# Nanobody edits against a DUF4325 domain-containing protein

The target is a DUF4325 domain-containing protein from a Deltaproteobacteria bacterium.

Target sequence: MARRARIWTWDRGNRLLDMDGPAALLAPVLETVLNGGLWREFKKFPSDTLNRLLPRVAVPSNIRRLVEIWIEEHQRAAA

Starting nanobody, numbered sequentially along the chain: QVQLVESGGGLVQSGDSLRLSCTASGRTSDILLMGWYRQAPGKRRELVADIFPGDLINYADSVKGRFTISRDNTKDTVYLQMNSLKPEDTAVYYCNARVSSGTGKYWGKGTQVTVSS

The predicted pose of the binder on its target:
């Protein structure tokens, strides 16, 4: 399995997640990470995964803007 | 609005160090993140480093291990410690701030860094 990361959140504990997996499974985890300010966990998400998930998470506009800037700075060409 | 003032640029020899400073003023509570960009003649302005909330830091690959971004207690001033400088680091270095509105970017006037061989 190419891209797995162990993500911790207070409500789910440590989970090994497939970064290419379904948005329905990943988006709730990312939402918790972002709204909880878990920046060490946030950085474990690849930028293409973040871009795919961002439309499906409910976060304040300032948080959304920060993630967009992070994606811009880490985005690989053509991916 | 936000004003950004850089200082610390200059002419140095290869292998030397410099420390740049940038202080923000005005509506600094609107700032989401601050960072450093640089532009060499004939090249596009490129990210050098920026510092996100929670001290999450992003560096360009070309400067990793040599440059360190930091900020003071007030978070209105950021620093760029530049070690092991190379002629390829010669550029105008710009301080940048991104603000809570999705379109807001502010730039300093820039400070010249010149590294001679």
């Amino acid at each position: 399995m190419a891209r797995r990361a162990r993500i911790w959140t207070w409500d789910r504990g440590n989970r090994l997640l497939d970064m290419d997996g379904p948005a329905a499974l990943l988006a709730p985890v990312l939402e918790t990470v972002l709204n909880g300010g878990l920046w060490r966990e946030f950085k474990k998400f690849p930028s293409d995964t973040l871009n795919r998930l961002l439309p499906r998470v409910a976060v304040p506009s300032n948080i959304r803007r920060l993630v967009e800037i992070w994606i811009e700075e880490h985005q690989r060409a053509a991916a | 609005q936000v004003q950004l003032v850089e200082s610390g640029g200059g002419l140095v020899q290869s292998g030397d160090s410099l420390r740049l400073s940038c202080t923000a003023s005005g509506r600094t509570s609107d700032i989401l993140l601050m960072g450093w960009y640089r532009q060499a003649p004939g090249k596009r302005r490129e990210l050098v480093a920026d510092i996100f909330p929670g001290d999450l830091i992003n560096y360009a690959d070309s400067v990793k291990g040599r440059f360190t971004i930091s900020r003071d207690n007030t978070k209105d001033t950021v620093y760029l410690q530049m070690n092991s400088l190379k002629p390829e680091d010669t550029a105008v270095y710009y301080c940048n701030a991104r603000v809570s509105s999705g379109t807001g970017k502010y730039w300093g006037k820039g400070t010249q860094v010149t590294v001679s061989s």

Every structure and binding outcome described here is computed rather than measured.

Step 1. The edits are p.Phe52Arg and p.Pro53Leu, in the binder's CDR2 loop. Phe52 lies against target Leu66, Ile69, Trp70 and Glu73, and Pro53 against target Leu66. So edited, the binder is predicted to bind less readily, and the starting design remains the baseline. No reliable pose emerges, but a charged arginine plausibly suits this largely nonpolar patch poorly.

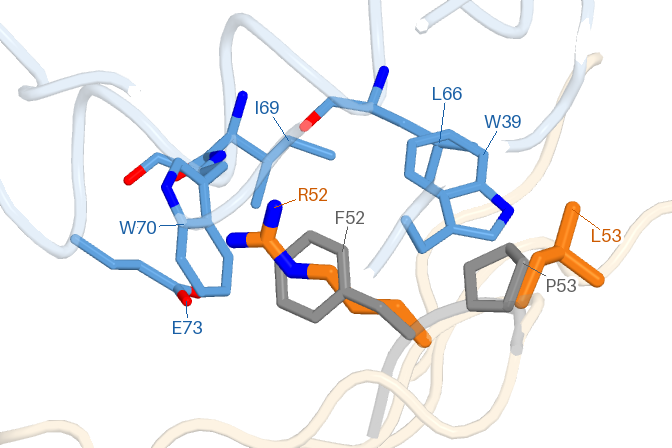
The p.Phe52Arg and p.Pro53Leu variant laid onto the earlier pose, with old side chains gray, new ones orange, and target Trp39, Leu66, Ile69, Trp70 and Glu73 blue. These views use one predicted model apiece and draw its polar contacts as dashes; the text follows the consensus of the predictions, so the two can differ.

Step 2. Here p.Pro53Arg accompanies p.Arg98Lys in CDR3. Pro53 touches target Leu66, while Arg98 rests on target Ile69 near the similarly charged Arg65. Given these edits, the variant is expected to fall short of the baseline and is dropped. It cannot be placed on the target with confidence, so contacts offer no explanation.

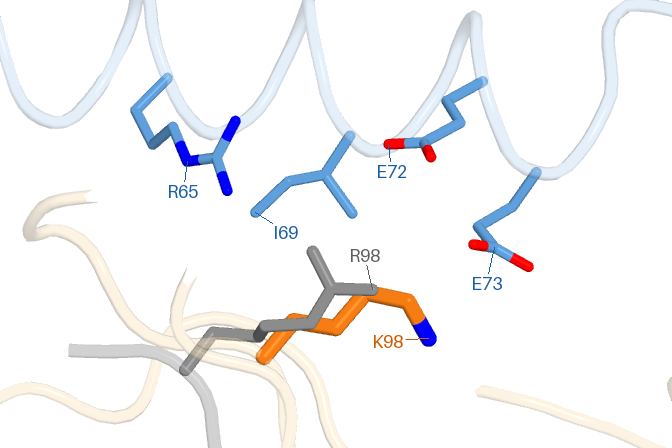
The p.Arg98Lys edit with target Arg65, Ile69, Glu72 and Glu73.

Step 3. CDR2 takes p.Asp50Lys and p.Pro53Ala. Asp50 sits near another acid, target Glu73, and Pro53 meets target Leu66. Adding the pair should weaken predicted binding, so the baseline stands. Again there is no dependable pose. Reversing a repulsive charge looks helpful on paper, but any benefit fails to show in this pairing.

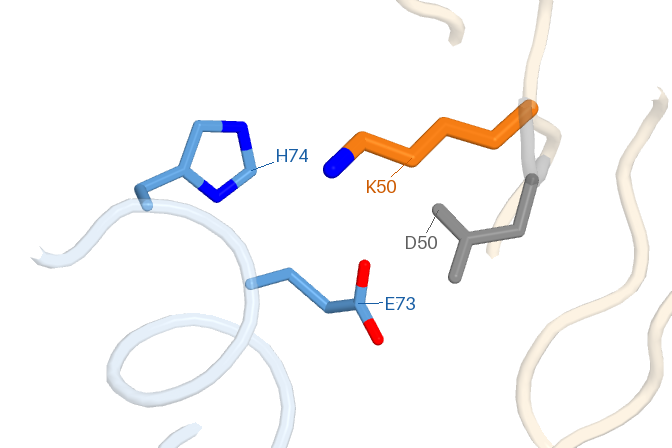
The p.Asp50Lys edit with target Glu73 and His74.

Step 4. In CDR3, p.Ser101Gly and p.Gly102Ser swap two neighbors. Ser101 has no lasting target contact, and Gly102 grazes target Arg65. The binder is predicted to bind about as before, and the swap is not kept. Contacts are unchanged, as might be expected of small residues at the interface's edge.

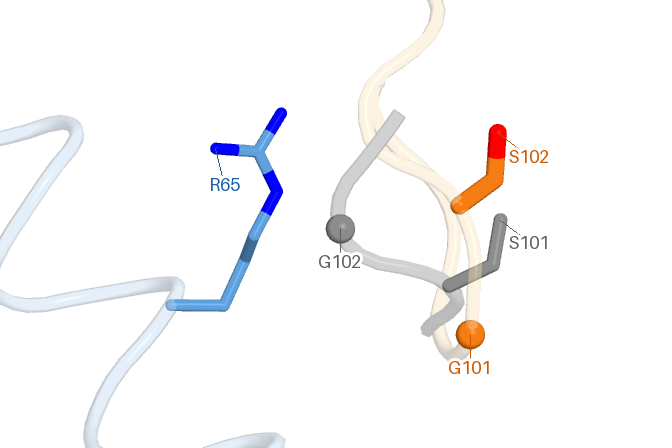
The p.Ser101Gly and p.Gly102Ser edits with target Arg65.

Step 5. The edits are p.Pro53Thr and p.Ser100Gln. Pro53 leans on target Leu66, while Ser100 in CDR3 has no consistent partner. With both, the variant is expected to surpass the baseline, and replaces it. Thr53 only brushes Leu66, but the longer Gln100 reaches target Asn62. Target Glu73 trades contacts with binder Phe52 and Asn58 for a hydrogen bond with framework Tyr37 and a salt bridge with binder Arg98. Added reach and better charge pairing may both help.

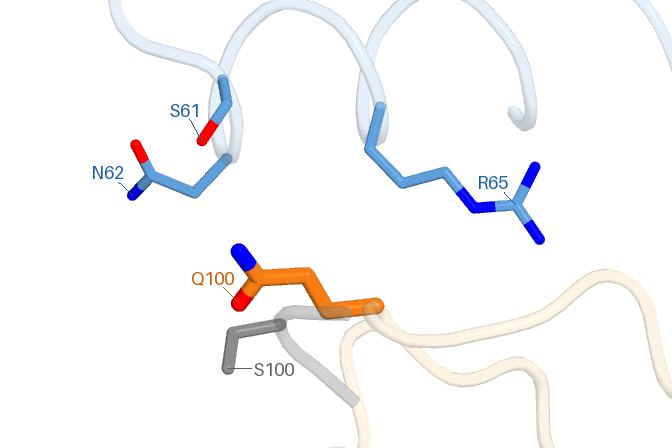
The p.Ser100Gln edit with target Ser61, Asn62 and Arg65.

Step 6. CDR2 takes p.Gly54Asn and p.Asn58Leu. Gly54 skims target Trp39, while Asn58 touches target Trp70 and hydrogen-bonds to His74. Adding these edits should make predicted binding much tighter, and both join the baseline. Asn54 now rests on Trp39, and Leu58 spans target Trp70, Glu73 and His74. Framework Leu47 also gains target Arg76 and Ala77. Broader packing probably outweighs the lost hydrogen bonding, though neither edit is tested alone.

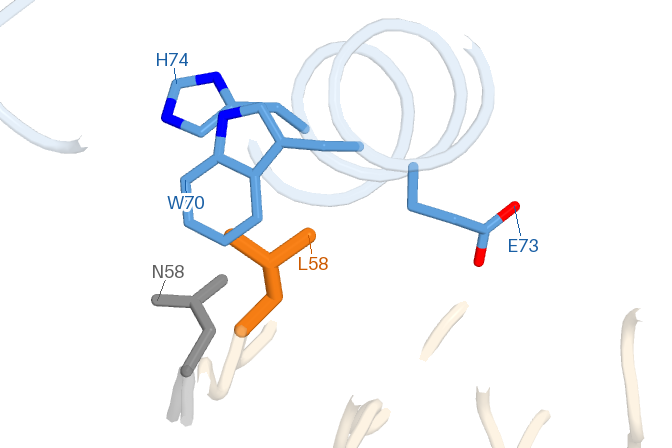
The p.Asn58Leu edit with target Trp70, Glu73 and His74.

Step 7. CDR3 takes p.Val99Gln and p.Lys105Tyr. Val99 grazes target Arg65 and Ile69, while Lys105 forms a salt bridge with target Glu73 near the positive Arg76. The binder is now predicted to bind less readily, and both edits are dropped. Gln99 remains marginal, and Tyr105 hydrogen-bonds to Glu73 and Arg76. These bonds may not repay the lost salt bridge and the reduced packing by binder Leu47 and Leu58.

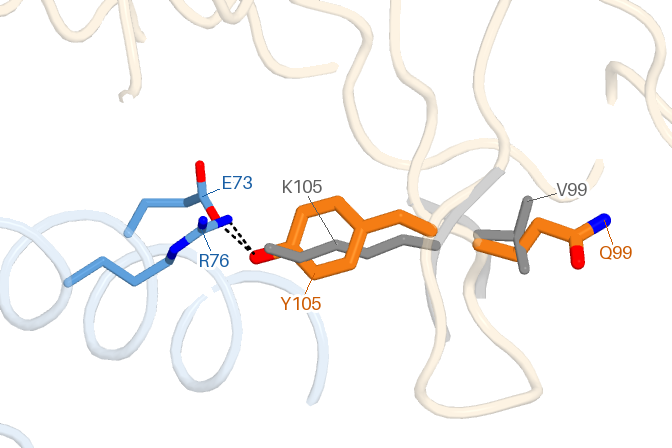
The p.Val99Gln and p.Lys105Tyr edits with target Glu73 and Arg76.

Step 8. The same positions take p.Val99Thr and p.Lys105Arg, again starting from light contact with target Arg65 and Ile69 and a salt bridge to target Glu73. Given this pair, the variant is expected to outdo the baseline, and takes its place. Arg105 preserves the bridge, Thr99 gains a backbone hydrogen bond to Arg65, and binder Leu33 meets Glu73. Keeping the positive charge while adding contacts is the likely advantage.

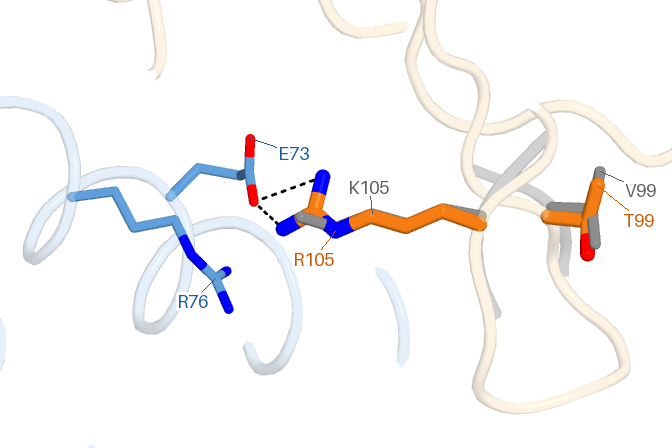
The p.Val99Thr and p.Lys105Arg edits with target Glu73 and Arg76.

Step 9. The edits are p.Asn54Gly and p.Gly102Arg. Asn54 lies against target Trp39 and Leu66, and Gly102 has a backbone hydrogen bond to target Arg65. Adding them should make predicted binding much weaker, so neither stays. Gly54 hardly reaches Trp39, and binder positions 99 and 102 both lose their bonds to Arg65. Lost packing and a new positive charge near that arginine could each contribute.

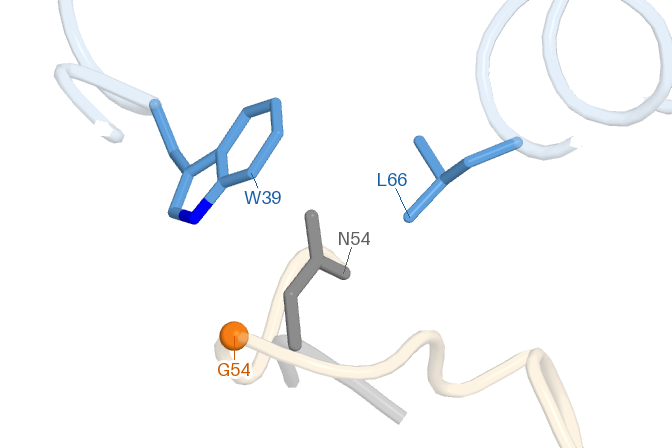
The p.Asn54Gly edit with target Trp39 and Leu66.

Step 10. Here p.Leu32Phe in CDR1 accompanies p.Arg98His. Leu32 touches target Arg65 and Ile69, while Arg98 rests on Ile69 and bridges to target Glu72 and Glu73. The binder is predicted to bind far less readily, and the baseline holds. Phe32 keeps its partners, but the pose shifts and the shorter, mostly neutral His98 makes neither salt bridge. That loss is a likely cause, though the bulkier Phe32 may share responsibility.

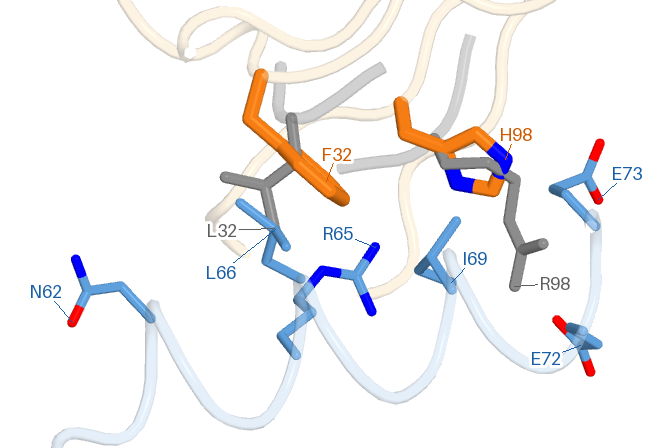
The p.Leu32Phe and p.Arg98His edits with target Asn62, Arg65, Leu66, Ile69, Glu72 and Glu73.

Step 11. The edits are p.Asn54Lys and p.Thr99Gln. Asn54 contacts target Trp39 and Leu66, and Thr99 has a backbone hydrogen bond to target Arg65. With these, the variant is expected to fall far short of the baseline and is set aside. Lys54 finds no stable partner, and Gln99 loses the bond. Both longer side chains may fit poorly where compact ones sit close to the target.

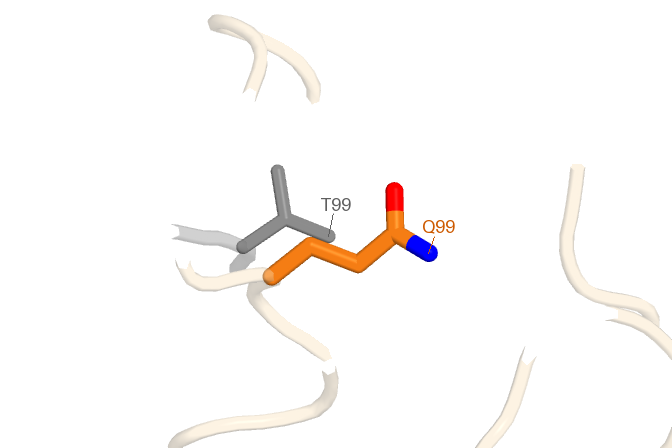
The p.Thr99Gln edit, with no target residue near enough to draw.

Step 12. The edits p.Leu58Asn and p.Gln100Ser restore two starting residues. Leu58 covers target Trp70, Glu73 and His74, and Gln100 touches target Asn62 and Arg65. Making both should greatly weaken predicted binding, so the baseline stays. Asn58 hydrogen-bonds to His74 and Ser100 makes a backbone bond to Arg65, but the binder's framework loses its packing against target Arg76 and Ala77. Here packing seems worth more than extra hydrogen bonds.

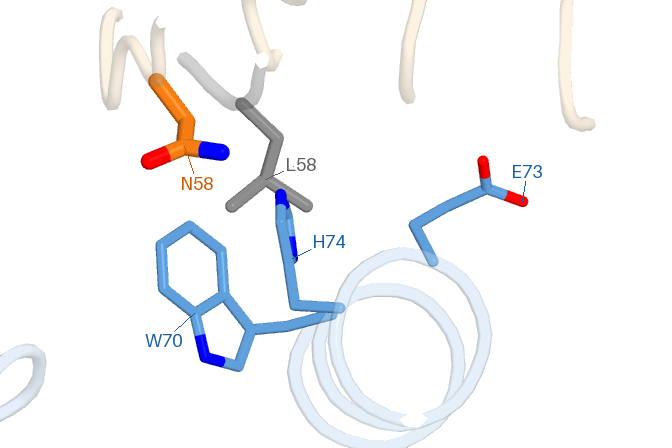
The p.Leu58Asn edit with target Trp70, Glu73 and His74.

Step 13. The edits are p.Leu32Ala and p.Asn54Gly. Leu32 meets target Arg65 and Ile69, and Asn54 meets target Trp39 and Leu66. The binder is now predicted to bind much less readily, and neither edit is kept. Ala32 only skims Ile69, and Gly54 has no lasting contact. Trimming both side chains probably leaves gaps at the interface.

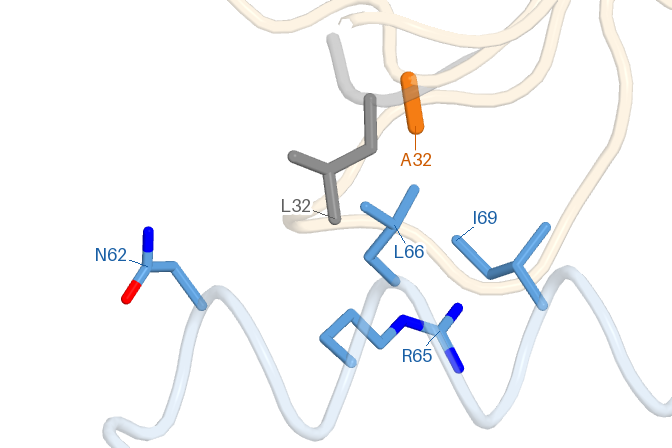
The p.Leu32Ala edit with target Asn62, Arg65, Leu66 and Ile69.

Step 14. Here p.Leu33Asn in CDR1 accompanies p.Phe52Tyr. Leu33 touches target Glu73, and Phe52 covers target Leu66, Ile69 and Trp70. Given both edits, the variant is expected to trail the baseline by a wide margin and is dropped. Tyr52 keeps all three partners, while Asn33 merely grazes Ile69. The cost may come from lost packing or from burying new polar groups beside a nonpolar patch.

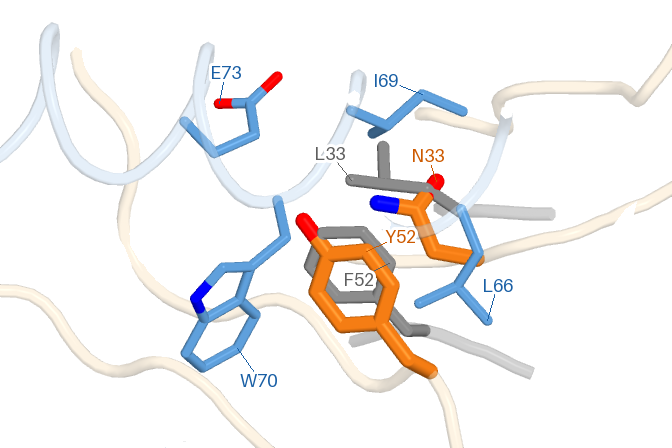
The p.Leu33Asn and p.Phe52Tyr edits with target Leu66, Ile69, Trp70 and Glu73.

Step 15. CDR2 takes p.Asp50Trp and p.Ile57Tyr. Asp50 lies against target Glu73 despite their shared charge, and Ile57 brushes target Trp70. Adding the two rings should make predicted binding far weaker, so the baseline is unchanged. Trp50 contacts Trp70 and Glu73, and Tyr57 stays peripheral. Binder Leu32, Leu33 and Tyr37 each lose a contact, suggesting that the added bulk disturbs the surrounding fit.

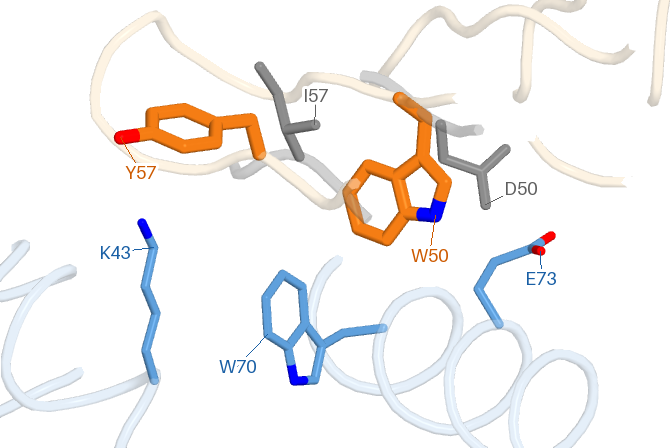
The p.Asp50Trp and p.Ile57Tyr edits with target Lys43, Trp70 and Glu73.

Step 16. The edits are p.Phe52Met and p.Asn54Leu. Phe52 sits on target Leu66, Ile69 and Trp70, and Asn54 on target Trp39 and Leu66. So edited, the binder is predicted to bind far less readily, and the pair is discarded. Met52 retains its partners, but Leu54 loses Leu66, and binder Leu58 trades Trp70 for target Ala77. These modest changes hardly explain the drop, though a flexible methionine may fit less snugly than a flat ring.

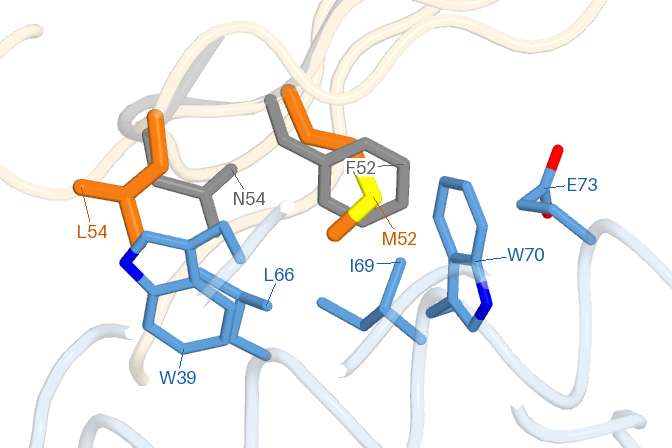
The p.Phe52Met and p.Asn54Leu edits with target Trp39, Leu66, Ile69, Trp70 and Glu73.

Step 17. Here p.Leu56Ile in CDR2 accompanies p.Arg98Tyr. Leu56 nestles among target Trp39, Phe42, Lys43 and Trp70, while Arg98 touches target Ile69 and bridges to Glu72 and Glu73. With these edits, the variant is expected to fall far below the baseline and is not kept. Ile56 loses Lys43, and Tyr98 keeps Ile69 but offers only a hydrogen bond to Glu72 in place of the bridges. Lost charge pairing probably matters, and the altered branching at position 56 may too.

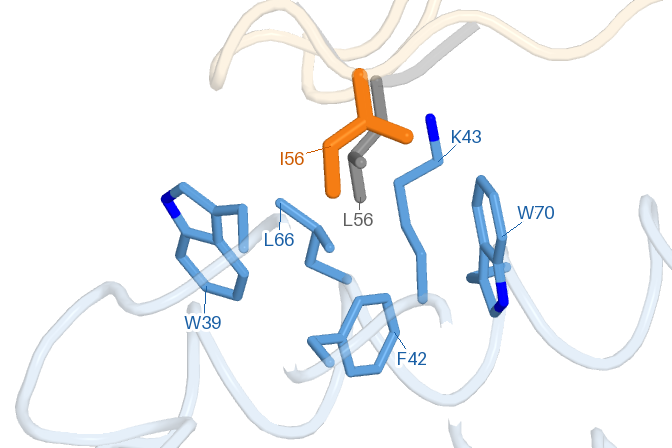
The p.Leu56Ile edit with target Trp39, Phe42, Lys43, Leu66 and Trp70.

The best design is the baseline from step 8, carrying p.Pro53Thr, p.Gly54Asn, p.Asn58Leu, p.Val99Thr, p.Ser100Gln and p.Lys105Arg. It is predicted to bind far better than the start, with a confidently modelled interface.

Final sequence: QVQLVESGGGLVQSGDSLRLSCTASGRTSDILLMGWYRQAPGKRRELVADIFTNDLILYADSVKGRFTISRDNTKDTVYLQMNSLKPEDTAVYYCNARTQSGTGRYWGKGTQVTVSS

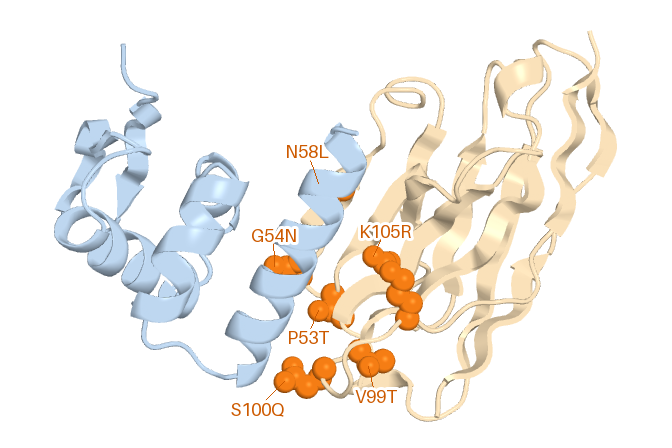
The whole final complex, with the target pale blue, the binder pale orange and side chains that differ from the start as orange spheres.

The predictions favor a binder that covers the nonpolar part of this helical site and pairs charges with the acids beside it. Because edits come in pairs, preferences at single positions are inferences. In the binder's CDR2, the favored residues are Phe52 over target Leu66, Ile69 and Trp70, a compact Asn54 against target Trp39, and leucines at 56 and 58 around target Trp70. Binder Leu32, Leu33 and Leu47 extend the packing. Target Glu73 is best served by binder Tyr37, a positive residue at 105, and Arg98, which also reaches target Glu72. Binder Thr99 and Gly102 hold target Arg65 through backbone hydrogen bonds, while Gln100 reaches target Asn62. The predictions disfavor variants that replace binder Phe52, Asn54 or Arg98, shrink the interface leucines or make them polar, remove the charge at 105, or put large rings at 50 and 57.